Interviewer: The target is a STAS domain-containing protein from Ruegeria: MEINVIQHDGYAQLVVTGRIDSSTAPQFEGALIGQLDGATTSTLVDMTAVDFVSSAGLRVFLMGAKKVKGTAAQMILCAMNDNIRNVFKMSGFDRILSIADSLEDGVGQVSS

The starting nanobody, numbered sequentially along its chain, is: EVQLVESGGGLVQAGGSLRLSCVASGITISDALLAWYRQPPGNERDWVATIFDDIIIEADSVKGRFTVSRDNAKNTLYLQMNSLEPEDTATYYCWDRKYNIWGQGTLVTVSS

Here is the predicted structure of the unmutated complex.
């Protein structure tokens, strides 16, 4: 699993590649929570190249949602493939997380 | 063979309480991501709550009224439903993420 952070004017983009599973979730947690902690700008989690998310990965997303709750900053997930999108839908996570269909839609949401 | 069997449905007056059970076989519920869904008459299945590890997430419509729990010794998932309303009338299903299987459902009817 690779994580690249791209700082933009007004938001950060976390580009995640590969699998978010029990062996990689600690690395993902460190990167995501580290970016969100004390953040004054929004974070876009780019999932274009993510091919798997386990229950351990879902936990990290919930921790991120908690971090931004009640702040001016947003955490938005975007560009999930169909398999990942179905997991989030069937597990109810799409009802409690901010999710955009594409990278472009996600950028629109964090810039508004 | 993985199976989920719901029970505990029935007729209850508005304001009443009911506890549903989902007995699992072929999986260990302590390691599973499980969800409760409901299908009101003439409508699609709608997400109610999800449990995995020590995390529970609930739909806004049932938050504060429904409680999800599990008994690992009995390999059983529970849905405690309090302050029931006629709008809670539905067939209730449990769902397992790993195998993408559903139980056969248990009917809950809430009369005014």
């Amino acid at each position: 699993m690779e994580i690249n952070v791209i700082q933009h004017d007004g938001y950060a983009q976390l580009v995640v590649t590969g699998r978010i599973d029990s062996s990689t979730a600690p690395q993902f947690e460190g990167a995501l929570i580290g970016q969100l902690d004390g953040a004054t700008t929004s974070t876009l989690v780019d999932m274009t190249a993510v091919d798997f998310v386990s229950s351990a990965g879902l936990r990290v997303f919930l921790m991120g949602a908690k971090k931004v709750k009640g702040t001016a900053a947003q955490m938005i997930l975007c560009a999930m493939n169909d398999n990942i999108r179905n997991v989030f839908k069937m597990s109810g996570f799409d009802r409690i997380l901010s999710i955009a269909d594409s990278l472009e839609d996600g950028v629109g949401q964090v810039s508004s | 063979e993985v199976q989920l069997v719901e029970s505990g449905g029935g007729l209850v007056q508005a304001g009443g309480s009911l506890r549903l059970s989902c007995v699992a076989s072929g999986i260990t519920i302590s390691d599973a991501l499980l969800a409760w869904y409901r299908q009101p008459p003439g409508n699609e299945r709608d997400w109610v709550a999800t449990i995995f590890d020590d995390i529970i997430i609930e739909a806004d419509s049932v938050k504060g009224r429904f409680t999800v729990s599990r008994d690992n010794a009995k390999n059983t998932l529970y849905l405690q439903m309090n302050s029931l309303e006629p709008e809670d009338t539905a067939t209730y299903y449990c769902w397992d993420r790993k195998y993408n299987i559903w139980g056969q459902g248990t009917l809950v009817t809430v009369s005014s």

Designer: Every structure and outcome here is computed, and none has been confirmed by experiment.

Interviewer: The first step is Tyr99Phe, in the binder's CDR3, where the tyrosine makes no consistent contact with the target. Is it an upgrade?

Designer: No, it's predicted to be a sideways move, so the starting sequence remains the working design. Phenylalanine finds no stable partner either, which suggests the hydroxyl contributes little.

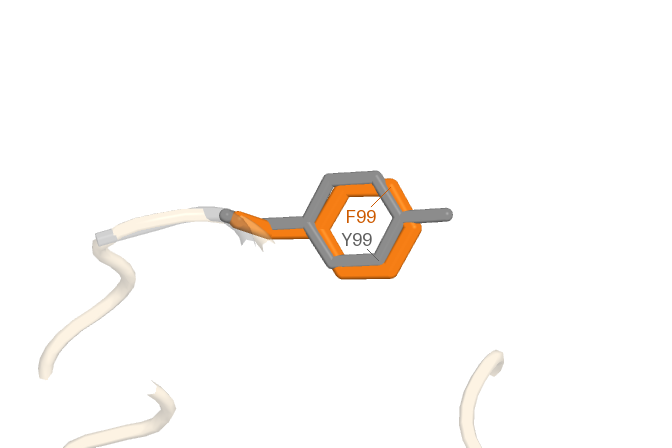
Tyr99Phe, with the old side chain gray and the new one orange; target residues, blue in the close-ups, are too distant to appear here. Dashes in these pictures mark polar contacts in a single prediction; the text follows the consensus of the predictions, so the two can differ.

Interviewer: Leu33Asn replaces a CDR1 leucine that grazes the target's Ser55, Leu58 and Ser91. Would you keep it or drop it?

Designer: Drop it; predicted binding suffers badly, and the binder can't be placed with confidence. Leucine may fill a partly nonpolar space where a polar amide is costly to bury.

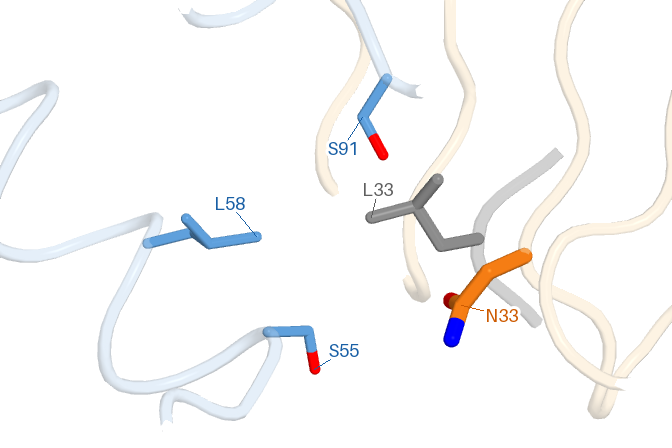
Leu33Asn with target Ser55, Leu58 and Ser91.

Interviewer: In CDR2, Asp53 rests against the target's Arg59 and forms a salt bridge with it. Is Asp53Gln better, worse or the same?

Designer: Far worse, as modelled. Glutamine only brushes Arg59, and binder Phe52 loses contact with target Phe93. In this design, the likely problem is giving up the charge pair with no snug contact to replace it.

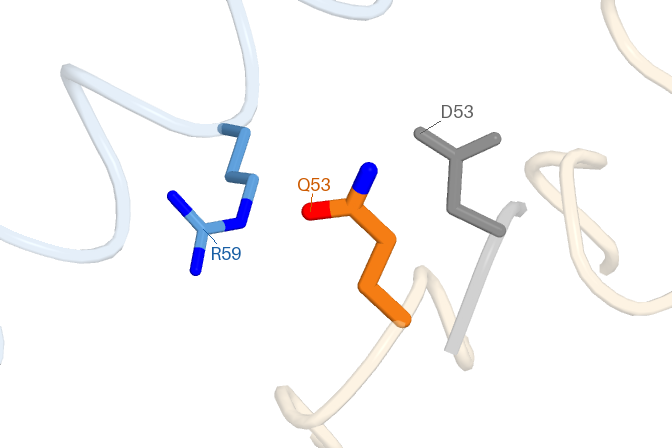
Asp53Gln beside target Arg59.

Interviewer: Claim: Asp53Asn, changing that same partner of target Arg59, improves predicted binding. Agree or disagree?

Designer: Disagree; it's predicted to bind far worse, and no reliable arrangement emerges. Asparagine is nearly aspartate's size, so the missing charge is a plausible cause in this setting.

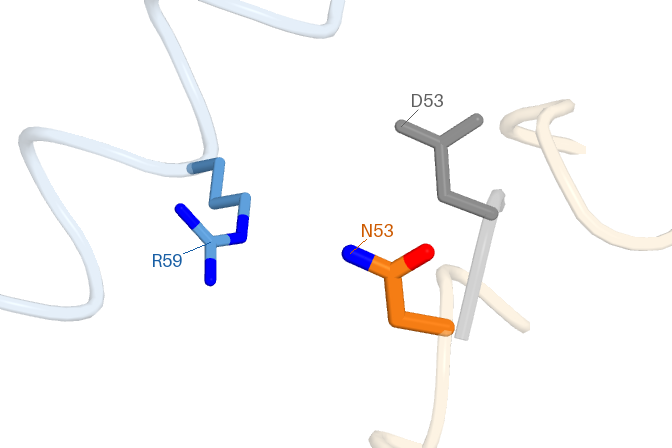
Asp53Asn beside target Arg59.

Interviewer: Asn100Ile changes a CDR3 residue in slight contact with the target's Met90. Is that an upgrade?

Designer: No, it's a large predicted downgrade. Isoleucine makes no lasting target contact. Some packing appears elsewhere, but binder Asp46 loses its salt bridge to target Arg95 and binder Phe52 leaves target Phe93. The local contacts don't explain so large a loss.

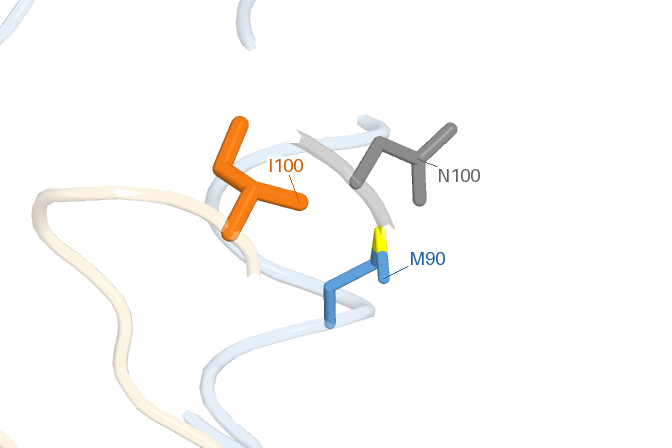
Asn100Ile near target Met90.

Interviewer: Asp54 in CDR2 also forms a salt bridge with target Arg59. Would you keep Asp54Thr or drop it?

Designer: Drop it; computed binding falls sharply. Threonine has no steady partner, while binder Ile55 and Ile57 lose their packing against target Arg59 and Leu62, respectively. The aspartate may help position this loop in the current design.

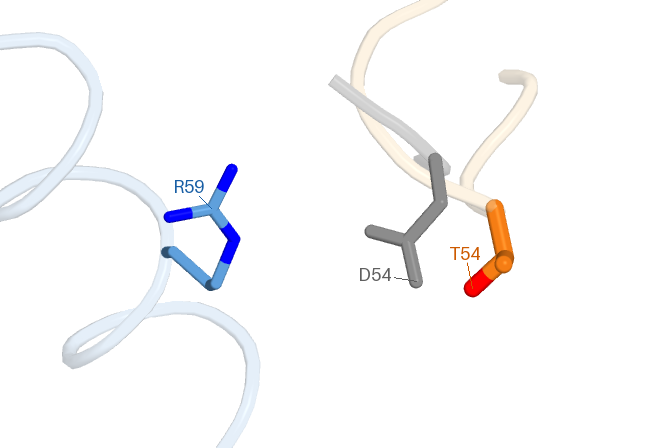
Asp54Thr with target Arg59.

Interviewer: Phe52His changes a CDR2 ring that sits against the target's Ser55, Leu58, Leu62 and Phe93. Is it better, worse or the same?

Designer: Far worse, in the prediction. Of those partners, histidine keeps only Ser55. Its smaller, polar ring probably covers the hydrophobic patch poorly, and new contacts from the binder's framework don't seem to make up for that.

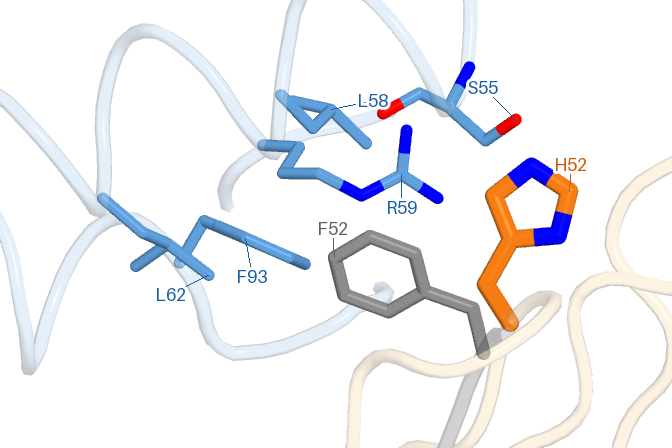
Phe52His with target Ser55, Leu58, Leu62 and Phe93.

Interviewer: Asp54Pro replaces the binder aspartate that pairs with target Arg59 alongside Asp53. Claim: this mutation improves modelled binding. Agree or disagree?

Designer: Disagree; it's modelled to bind worse. Proline just skims Arg59, and binder Ile55 again loses its packing there. The backbone of binder Asp53 gains a hydrogen bond to that arginine, which may partly offset the lost salt bridge.

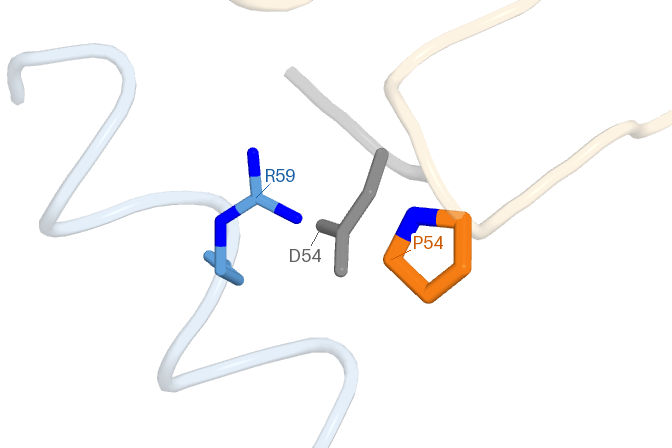
Asp54Pro with target Arg59.

Interviewer: In CDR3, Arg97 hydrogen-bonds to target Ser55 and to the backbone of target Val53, and lies against target Val87. Is Arg97Leu an upgrade?

Designer: Yes, it's a predicted upgrade, so Arg97Leu joins the working design. Leucine settles against target Ser55. Binder Leu33 and Thr50 gain packing against target Ser91, and binder Tyr37 against target Met90. That closer fit may outweigh the lost hydrogen bonds and other contacts, including binder Asp46's salt bridge.

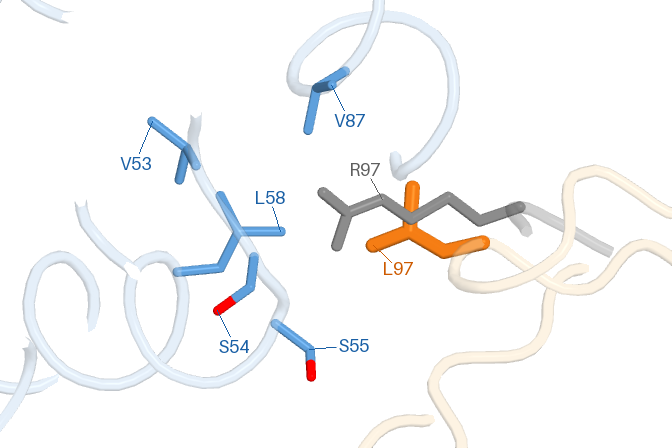
Arg97Leu with target Val53, Ser55 and Val87.

Interviewer: In CDR2, Ile55 now leans on target Leu62. Would you keep Ile55Phe or drop it?

Designer: Keep it; predicted binding improves, and the mutation is carried forward. The ring reaches target Phe93 as well as Leu62, and binder Thr50 and Phe52 also gain contact with Phe93. The larger side chain probably completes a hydrophobic cluster.

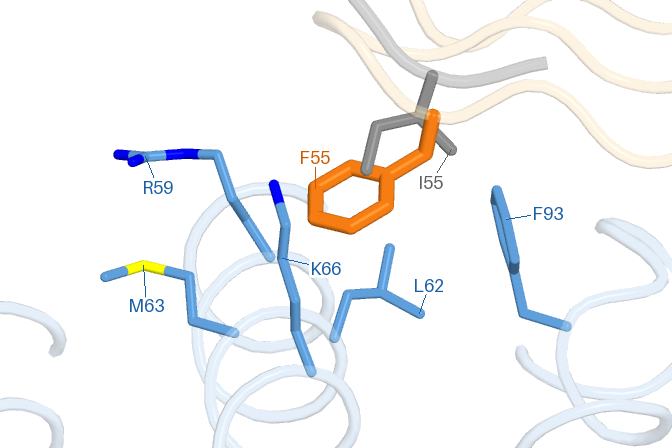
Ile55Phe with target Leu62, Lys66 and Phe93.

Interviewer: Phe55Tyr adds a hydroxyl to that ring against target Leu62 and Phe93. Is it better, worse or the same?

Designer: About the same; expected binding hardly shifts, so phenylalanine stays. Tyrosine holds both contacts, suggesting the ring is what matters.

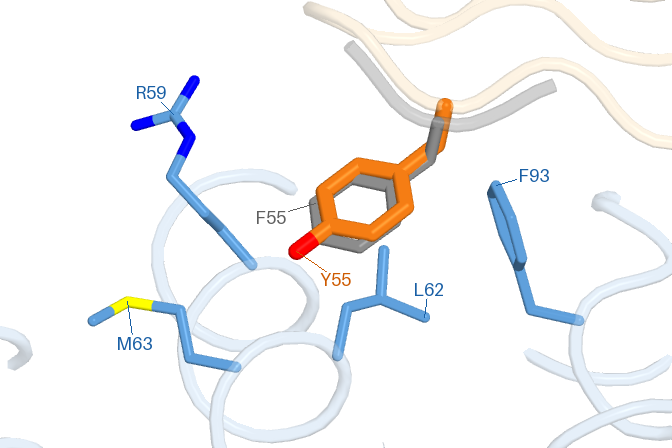
Phe55Tyr with target Leu62 and Phe93.

Interviewer: Binder Asp54 now only brushes target Lys66. Claim: Asp54His strengthens computed binding. Agree or disagree?

Designer: Disagree; it's about equal in the prediction, and aspartate stays. Histidine touches Lys66 just as lightly. With the earlier salt bridge to target Arg59 already gone, there may be little to lose.

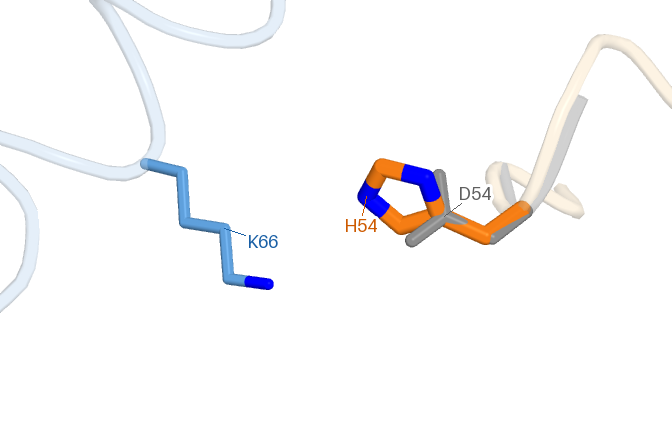
Asp54His near target Lys66.

Interviewer: Binder Phe52 now contacts the target's Ser55, Arg59, Leu62 and Phe93. Is Phe52Met an upgrade over the working design?

Designer: No, it's modelled as a downgrade. Methionine loses Leu62, and binder Leu33, Thr50 and Phe55 all lose target Phe93. A rigid, nonpolar ring seems to organize this cluster better than a flexible chain.

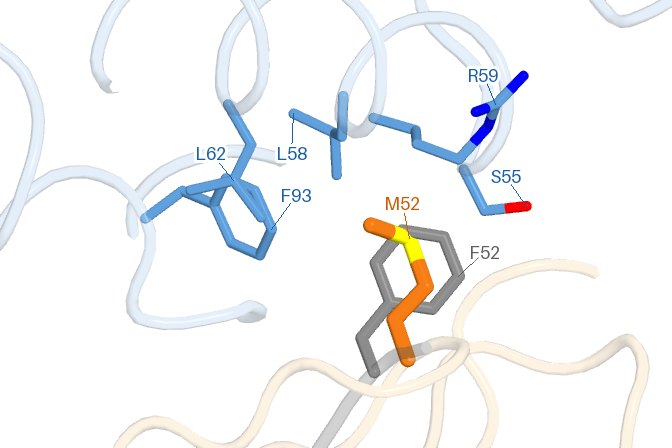
Phe52Met with target Ser55, Arg59, Leu62 and Phe93.

Interviewer: Phe55Met replaces the binder's other ring against target Leu62 and Phe93. Keep it or drop it?

Designer: Drop it; predicted binding declines steeply. Methionine contacts target Arg59 and Leu62 but misses Phe93, while binder Leu33 and Thr50 lose packing against target Ser91. Hydrophobicity alone apparently can't replace the aromatic shape.

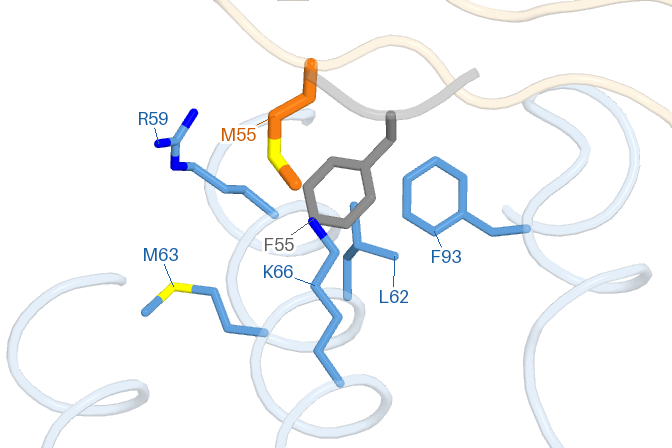
Phe55Met with target Arg59, Leu62 and Phe93.

Interviewer: Binder Leu33 now nestles against target Ser91 and Phe93. Is Leu33Tyr better, worse or the same?

Designer: Far worse, by the prediction. There's no trustworthy pose to inspect, but tyrosine may be too bulky for this space.

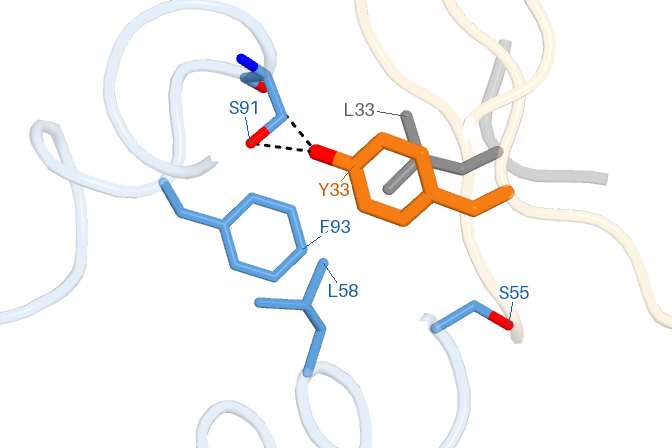
Leu33Tyr with target Ser55, Leu58, Ser91 and Phe93.

Interviewer: Ile57 in CDR2 lies against the target's Gly92, Phe93 and Ile96. Claim: Ile57Arg improves expected binding. Agree or disagree?

Designer: Disagree; it's computed to bind far worse, with the binder's placement uncertain. A long, charged side chain probably suits this nonpolar surface poorly.

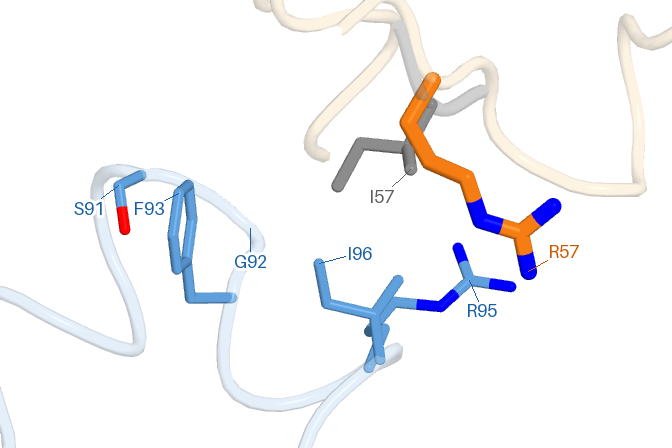
Ile57Arg with target Gly92, Phe93, Arg95 and Ile96.

Interviewer: Leu33Phe replaces the binder leucine against target Ser91 and Phe93. Is it an upgrade?

Designer: No, it's a large predicted downgrade. The ring keeps both partners and adds target Ser55 and Leu58, but binder Thr50 and Phe55 lose target Phe93. It may gain its contacts by crowding its neighbours.

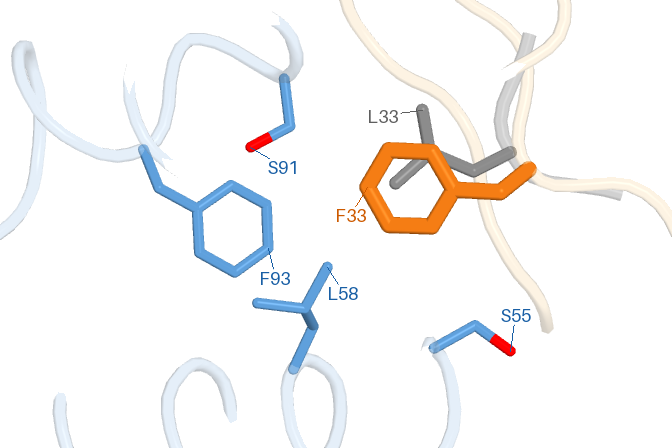
Leu33Phe with target Ser55, Leu58, Ser91 and Phe93.

Interviewer: Lys98Asp reverses the charge of a CDR3 residue with no regular target partner. Would you keep it or drop it?

Designer: Keep it; predicted binding improves, and it enters the working design. Aspartate sits against target Ser55 and hydrogen-bonds to both its side chain and backbone. That serine begins a helix, where exposed backbone NH groups often welcome a carboxylate, which may explain the gain.

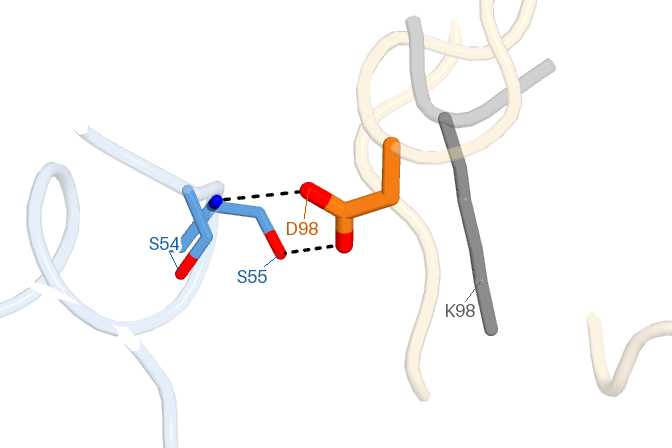
Lys98Asp with target Ser54 and Ser55.

Interviewer: Binder Asp53 still forms its salt bridge with target Arg59. Is Asp53Thr better, worse or the same?

Designer: About the same, as modelled, so aspartate stays. Threonine rests against Arg59, while binder Phe52 gains target Leu58 and binder Phe55 gains target Ile96. Packing may compensate for the lost charge. Glutamine and asparagine belong to an earlier design, so the comparison with them isn't direct.

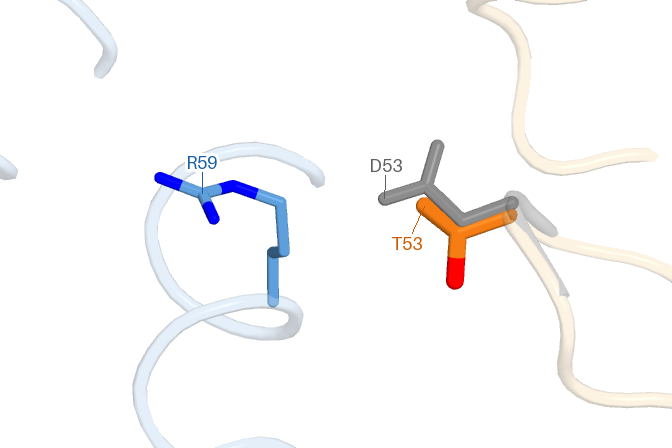
Asp53Thr beside target Arg59.

Interviewer: Which design comes out best overall?

Designer: The one carrying Ile55Phe, Arg97Leu and Lys98Asp, predicted to bind far better than the start, with a confidently modelled interface: EVQLVESGGGLVQAGGSLRLSCVASGITISDALLAWYRQPPGNERDWVATIFDDFIIEADSVKGRFTVSRDNAKNTLYLQMNSLEPEDTATYYCWDLDYNIWGQGTLVTVSS

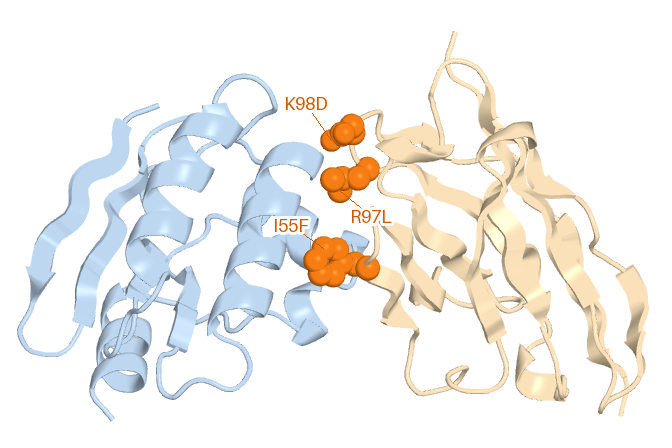
The final complex, with the target pale blue, the binder pale orange and the changed side chains as orange spheres.

Interviewer: What does this target want from a binder?

Designer: The predictions favor a fitted hydrophobic cluster around the target's Leu62 and Phe93. On the binder, that means phenylalanine at 52, phenylalanine or tyrosine at 55, leucine at 33 and isoleucine at 57. Near target Ser55, they favor leucine at binder position 97 and a hydrogen-bonding aspartate at 98.

Binder Tyr37, Trp95 and Trp102 surround target Met90, binder Thr50 hydrogen-bonds to the backbone of target Ser91, and binder Trp47 and Asp60 meet target Arg95, though no mutation tests these positions. Binder Asp53 and Asp54 pair with target Arg59 and Lys66 in the final design, but threonine at 53 and histidine at 54 are each tolerated in the improved designs.

The predictions argue against asparagine or aromatic replacements at binder position 33, histidine at 52, methionine at 52 or 55, arginine at 57 and isoleucine at 100. They favor side chains that fit while leaving their neighbours' packing intact.